Student: The binder, an antibody Fv, covers a surface of helices and loops on a carrier domain-containing protein from Actinomycetes.

The target is: MDMVSVLKKALSEASEIPVESLQDDAALEQQGISSFQLVTAYVWLENELDISFQGDQMPYSTTVTIAELAKVVEEIRVGA

The starting design is: VH: QVQLVQSGGGLVKPGGSLRLSCAASGFTIRDNFMSWIRQAPGKGLEWVSDIYGDEGKTEYADFVKGRLTISRDNVKNSMYLHMNSLRVEDTAVYYCARDDDGLDVWGQGTLVTVSA VL: EIVMTQSPGTLSLSPGETATLSCRASQMVNEYNLAWYQQRRGQAPRLLIYGASTRATDTPDRFRGSGSGTDFILTISRLEPEDFAVYYCQYRQIGSITFGQGTKLEIK

The predicted pose of the binder on its target:
């Protein structure tokens, strides 16, 4: 599973920004994504992947990039 | 012109109740995380509660134990802290704040004094 | 639960000096969720730094945040009279916000 692709879909659903417009290496805030939209994307991911982020230290700041976020989510998923 | 203006507060006896109000302008409360933070005289900052999401999901610090309840009114663009069964240790300045990559907008603070 | 411990409790310096304020987490934390606040006497706190190192709007460039893992630092270069205040670090996660106990920066 390509975590970057899944994250782009989740962020697109939460922000209404088209997947093809999302950049791996730019901070989410530079792409117009708010911290509220980021957390909304986490909820989408939980449902899509049938997982829970409860008790995990998910990034809350939009200074994260999609590439960095993908690494964090993958580490949590495999550590489960 | 993003702003949070607080009202309410005052002196109340132990076991009493109060409602604190926080009115937002320049942004929509529904689209943001909103928090209550308190600070006892001469002490540090302590998180009380937050509210977010379309459904108005709420979170509370453990010490609240159902005595303090956060709510919002999206039509009035306002947030409230309903305080019941107040104790002397609840004496503090209470701040409302918006959380957007940190608590970036703060109200002016409202003093609550619980004293016999 | 994660505890944020600040040191020193009080730091006495003169204008023009450099302040170094420490914030330590009780376990490894995600630096993206670490923020710093300034509170001047009689005022509400204000956000200075978010994401451990990103300056908030209107934060002077003499304020610099750094660190990762468990150890985070706020550095204030060339201290000005208005910088003598209390500073709080904060860790945010879904369902909780935790503040450090504060460092008071006072004029020597």
């Amino acid at each position: 599973m390509d975590m970057v692709s899944v994250l782009k879909k989740a962020l697109s659903e939460a922000s209404e920004i088209p997947v093809e417009s999302l950049q791996d290496d730019a901070a989410l805030e530079q792409q117009g994504i708010s911290s509220f939209q980021l957390v909304t994307a986490y909820v989408w991911l939980e449902n899509e992947l049938d997982i829970s982020f409860q008790g995990d230290q998910m990034p809350y700041s939009t200074t994260v990039t999609i590439a960095e976020l993908a690494k964090v989510v993958e580490e949590i998923r495999v550590g489960a | 012109q993003v702003q949070l203006v607080q009202s309410g507060g005052g002196l109340v006896k132990p076991g009493g109740s109060l409602r604190l109000s926080c009115a937002a302008s320049g942004f929509t409360i529904r689209d943001n995380f909103m928090s209550w933070i308190r600070q006892a005289p001469g002490k540090g900052l302590e998180w009380v509660s937050d509210i977010y999401g379309d459904e108005g999901k709420t979170e509370y610090a453990d010490f609240v134990k159902g005595r303090l309840t956060i709510s919002r009114d999206n039509v009035k663009n306002s947030m409230y802290l309903h305080m019941n069964s107040l104790r002397v240790e609840d004496t503090a300045v209470y701040y409302c704040a918006r959380d957007d990559d940190g608590l970036d907008v703060w109200g002016q603070g409202t003093l609550v004094t619980v004293s016999a | 639960e994660i505890v944020m411990t600040q040191s020193p409790g009080t730091l006495s310096l003169s204008p023009g000096e450099t302040a170094t304020l420490s914030c330590r987490a009780s376990q490894m934390v995600n630096e993206y969720n670490l923020a710093w606040y300034q509170q001047r006497r009689g005022q509400a706190p204000r956000l200075l730094i978010y994401g451990a190192s990103t300056r908030a709007t209107d934060t002077p460039d003499r304020f610099r945040g750094s660190g990762s893992g468990t150890d985070f630092i706020l550095t204030i270069s060339r201290l000005e009279p208005e910088d003598f205040a209390v500073y709080y670090c904060q860790y945010r996660q879904i369902g909780s916000i935790t503040f450090g106990q504060g460092t008071k920066l006072e004029i020597k």

What does it touch?

Tutor: The heavy chain meets target Phe36 and Val39, and both chains contact the loop from Gln57 to Val64. Numbering is sequential along each chain. All structures and changes in binding here are computed, not measured.

Student: What does heavy-chain F33W do in the first round?

Tutor: Predicted affinity is lower. In CDR-H1, Phe33 rests against target Phe36, Val39 and Tyr60. Tryptophan yields no reliable pose, perhaps because its larger ring does not fit.

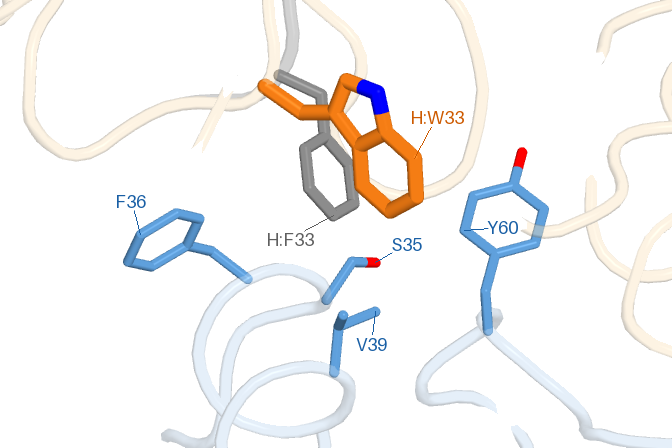
Heavy-chain F33W near target Phe36, Val39 and Tyr60, with the old side chain gray, the new one orange and target residues blue. Only one of the repeated predictions is pictured each time, with dashes for its possible hydrogen bonds; the text goes by what most predictions agree on, which may be fewer bonds.

Student: And light-chain T54H, in CDR-L2?

Tutor: Predicted binding is essentially unchanged. Both side chains lie against target Thr63, so the ring adds no new partner. Threonine stays.

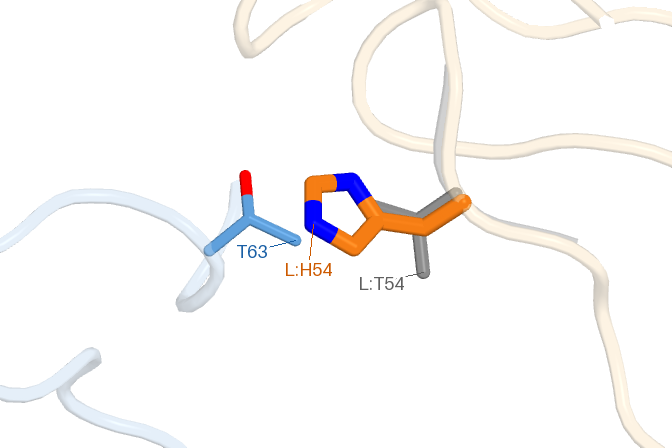
Light-chain T54H beside target Thr63.

Student: How about light-chain Y91N, in CDR-L3?

Tutor: Predicted affinity decreases sharply. Tyrosine both hydrogen-bonds to target Gln57 and packs against it. Asparagine, which gives no dependable pose, is probably too short to do both.

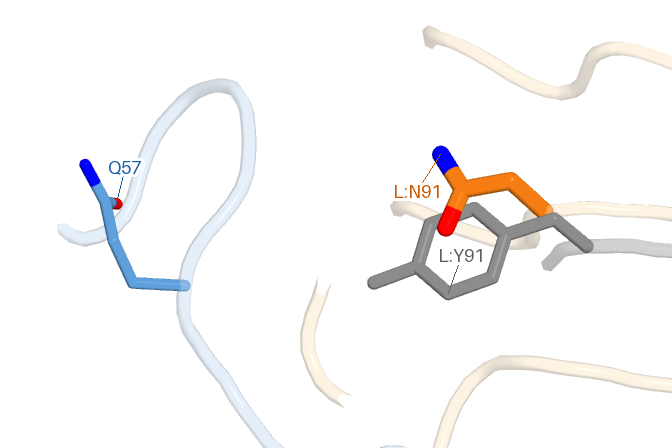
Light-chain Y91N beside target Gln57.

Student: What about light-chain V29G, in CDR-L1?

Tutor: Predicted affinity is about the same. Either residue only grazes target Gln57. Light-chain Asn30 loses a backbone hydrogen bond to that glutamine at little apparent cost. Valine is retained.

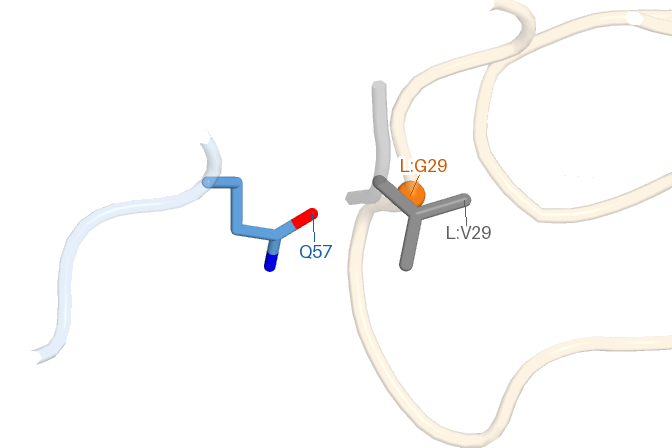
Light-chain V29G near target Gln57.

Student: What happens with heavy-chain G53L, in CDR-H2?

Tutor: Predicted binding is improved. Glycine hardly reaches target Phe36, whereas leucine packs against Thr40 and Val43, and heavy-chain Tyr52 now meets Val39. Covering this largely nonpolar helix face plausibly explains the gain. This becomes the running best.

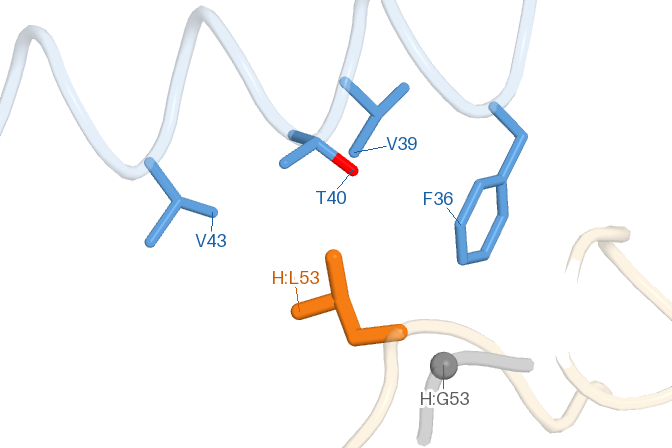
Heavy-chain G53L with target Phe36, Val39, Thr40 and Val43.

Student: And light-chain Q93G, in CDR-L3?

Tutor: Predicted affinity is lower. Glutamine only skims target Asp56 and Gln57, and glycine skims Tyr60. Light-chain Ile2 and Tyr91 gain contacts with Asp56, but heavy-chain Phe33 and Asp99 lose their packing and hydrogen bonds, respectively, to Tyr60. A more flexible loop may shift the fit.

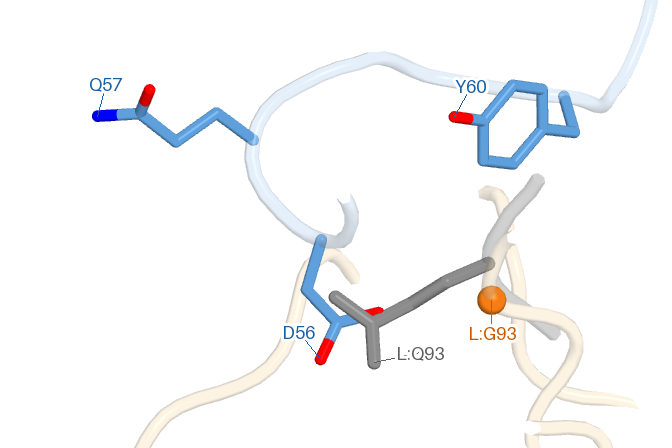
Light-chain Q93G near target Asp56, Gln57 and Tyr60.

Student: How does heavy-chain D54L fare, in CDR-H2?

Tutor: Predicted affinity increases. Aspartate scarcely contacts target Phe36, while leucine packs against the ring, and heavy-chain Leu53 also reaches Val39. A hydrocarbon likely suits this aromatic neighbor better than a charge does. The running best now carries both leucines.

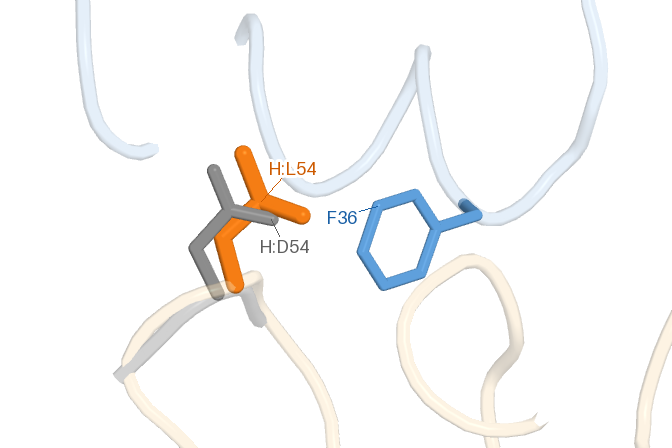
Heavy-chain D54L beside target Phe36.

Student: What about heavy-chain D31G, in CDR-H1?

Tutor: Predicted binding is greatly reduced. Both residues merely brush target Phe36, and heavy-chain Leu53 loses Val39. The contacts do not explain so large a drop.

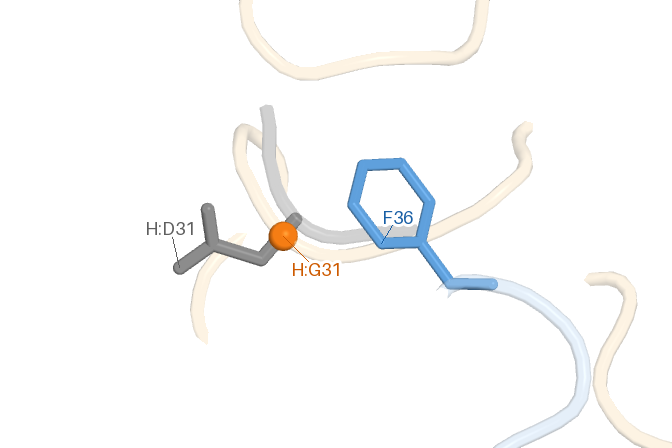
Heavy-chain D31G near target Phe36.

Student: Next is heavy-chain K57N + light-chain N30T + light-chain I94L.

Tutor: Predicted binding shows no clear change, so none is kept. Heavy-chain position 57, in CDR-H2, makes no lasting contact either way. Light-chain Thr30 packs against target Gln57, giving up Pro59 and a hydrogen bond to the Gln57 backbone. Light-chain position 94 trades target Val39 and Tyr42 for Tyr60. Gains and losses could be cancelling.

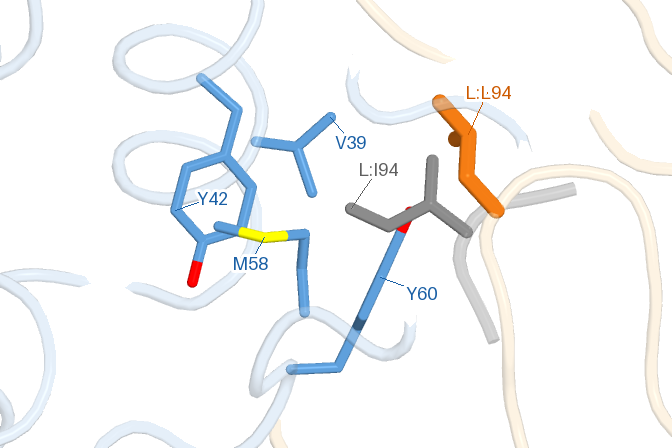
Light-chain I94L with target Val39, Tyr42, Met58 and Tyr60.

Student: And heavy-chain D31A + N32Y + D101L?

Tutor: Predicted affinity is much lower, and no trustworthy pose emerges. Heavy-chain Asp31 and Asn32 barely reach target Phe36, but Asp101, in CDR-H3, hydrogen-bonds to target Ser35 and Thr62. Leucine's side chain cannot make those bonds, though any of the substitutions could be responsible.

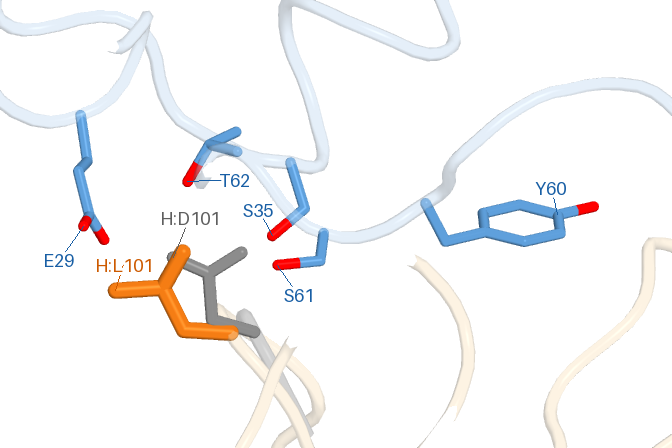
Heavy-chain D101L with target Glu29, Ser35, Ser61 and Thr62.

Student: What does light-chain Q93G do on the current running best?

Tutor: Here predicted affinity decreases steeply. Position 93 still only skims the target. Heavy-chain Asp100 gains a hydrogen bond to target Ser35, but heavy-chain Phe33 again loses Tyr60, and light-chain Ile94 loses Tyr42. The glutamine may help position its neighbors.

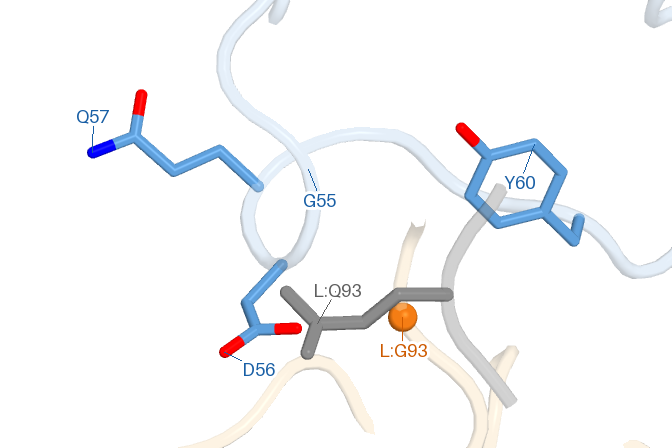
Light-chain Q93G near target Asp56, Gln57 and Tyr60.

Student: How about light-chain R92L, in CDR-L3?

Tutor: Predicted binding is reduced. Both residues lie against target Tyr60, and light-chain Gln93 even gains a hydrogen bond to the target's Gly55 backbone. The contacts leave this unexplained, although arginine's charge may suit an aromatic ring on an acidic target.

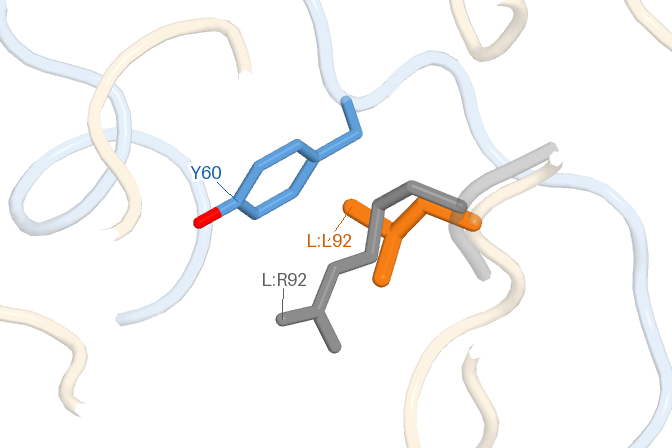
Light-chain R92L beside target Tyr60.

Student: And light-chain I94L alone?

Tutor: Predicted affinity is lower. Leucine packs against target Tyr60 and hydrogen-bonds to it through its backbone, but gives up isoleucine's contacts with Val39 and Tyr42. Heavy-chain Phe33 also loses Tyr60, and heavy-chain Leu53 loses Val39. Side-chain branching seems to matter, though the earlier combination tolerates this swap.

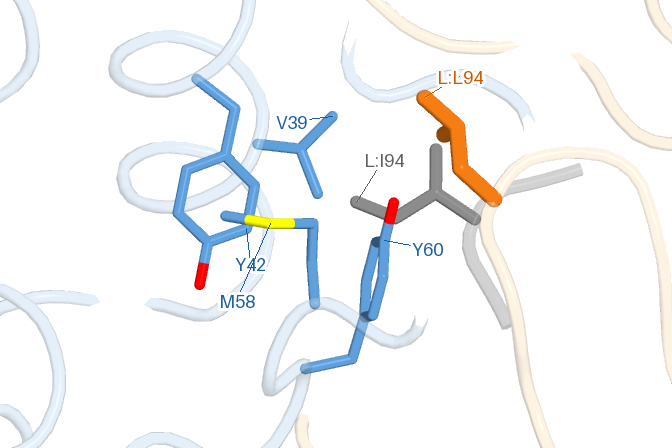
Light-chain I94L with target Val39, Tyr42 and Tyr60.

Student: What comes of heavy-chain E55N + heavy-chain D101N + light-chain N30T?

Tutor: Predicted affinity is higher, making this the running best. Heavy-chain Asp101 sits close to target Glu29, a like charge. Asparagine hydrogen-bonds to that glutamate while keeping the bonds to Ser35 and Thr62. Heavy-chain position 55, in CDR-H2, has no steady contact either way, and light-chain Thr30 exchanges hydrogen bonds to target Gln57 for packing. Heavy-chain Leu53 loses Val39 and Thr40. Relieving the repulsion is a plausible reason for the gain, but no variant isolates it.

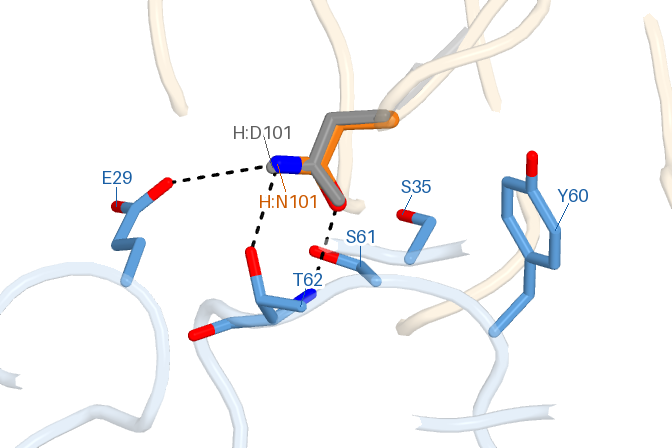
Heavy-chain D101N with target Glu29, Ser35, Ser61 and Thr62.

Student: And heavy-chain L54M + heavy-chain G102W + light-chain V29S?

Tutor: Predicted binding is strongly reduced, with no reliable pose. Beforehand, heavy-chain Leu54 packs against target Phe36, light-chain Val29 against Gln57, and heavy-chain Gly102, in CDR-H3, grazes Tyr60. Tryptophan might crowd that spot, but the effects cannot be separated.

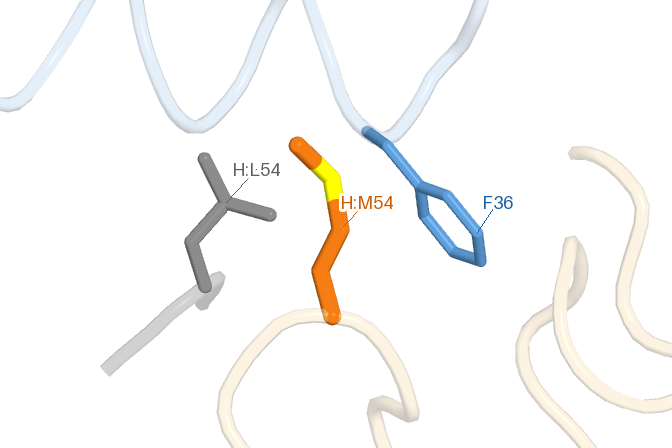
Heavy-chain L54M beside target Phe36.

Student: What about light-chain Y32H + Y50L + R92T?

Tutor: There is a large decrease in predicted affinity. In CDR-L1, His32 keeps the hydrogen bond to target Glu68 and adds bonds to Thr63 and Val64, but loses a backbone bond to Ser61. Framework Leu50 keeps Thr63 but loses tyrosine's hydrogen bond and packing with Glu29. Thr92 hardly reaches target Tyr60, and heavy-chain Phe33 and Asp99 lose contacts with it too. Together, the losses seem to outweigh the new bonds.

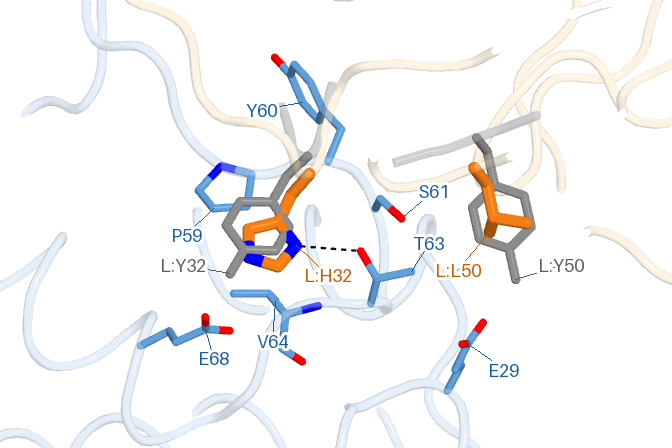
Light-chain Y32H and Y50L with target Glu29, Tyr60, Ser61, Thr63, Val64 and Glu68.

Student: How does heavy-chain L54F fare?

Tutor: Predicted affinity stays roughly level. Phenylalanine only brushes target Phe36, where leucine packs, and heavy-chain Asn101 loses its hydrogen bond to Glu29. That so little changes cautions against crediting that bond alone for the earlier gain. Leucine stays.

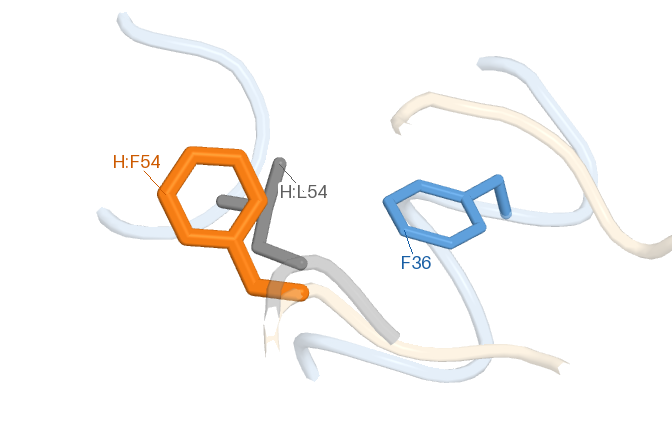
Heavy-chain L54F beside target Phe36.

Student: Which design is best overall?

Tutor: The one with heavy-chain G53L + D54L + E55N + D101N and light-chain N30T. Its predicted affinity is far higher than the starting design's, and its interface is modelled with confidence.

Its sequence is: VH: QVQLVQSGGGLVKPGGSLRLSCAASGFTIRDNFMSWIRQAPGKGLEWVSDIYLLNGKTEYADFVKGRLTISRDNVKNSMYLHMNSLRVEDTAVYYCARDDNGLDVWGQGTLVTVSA VL: EIVMTQSPGTLSLSPGETATLSCRASQMVTEYNLAWYQQRRGQAPRLLIYGASTRATDTPDRFRGSGSGTDFILTISRLEPEDFAVYYCQYRQIGSITFGQGTKLEIK

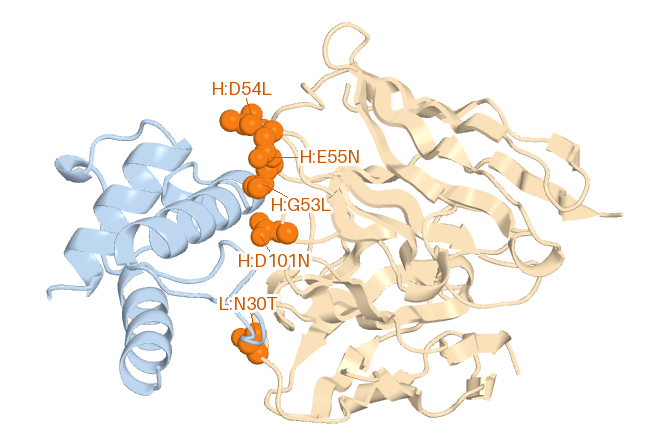
The final complex, with the target pale blue, the binder pale orange and side chains that differ from the start as orange spheres.

Student: So what does this target want from a binder?

Tutor: The predictions favor nonpolar side chains over the helix bearing Phe36, Val39 and Val43: leucine at heavy-chain 53, and leucine or phenylalanine at 54. Around target Glu29, Ser35 and Thr62, they point to a neutral hydrogen-bonding residue such as heavy-chain Asn101, though that evidence comes from a combination.

They also favor keeping target Tyr60 surrounded by heavy-chain Phe33 and Asp99 and light-chain Asn33, Arg92 and Ile94. Light-chain tyrosines 91, 50 and 32 supply packing along with hydrogen bonds to target Gln57, Glu29 and Glu68, respectively.

The changes they disfavor are enlarging heavy-chain Phe33 to tryptophan, shortening light-chain Tyr91 to asparagine, putting leucine alone at light-chain 92 or 94, and placing glycine at heavy-chain 31 or light-chain 93, even though those last positions hardly touch the target.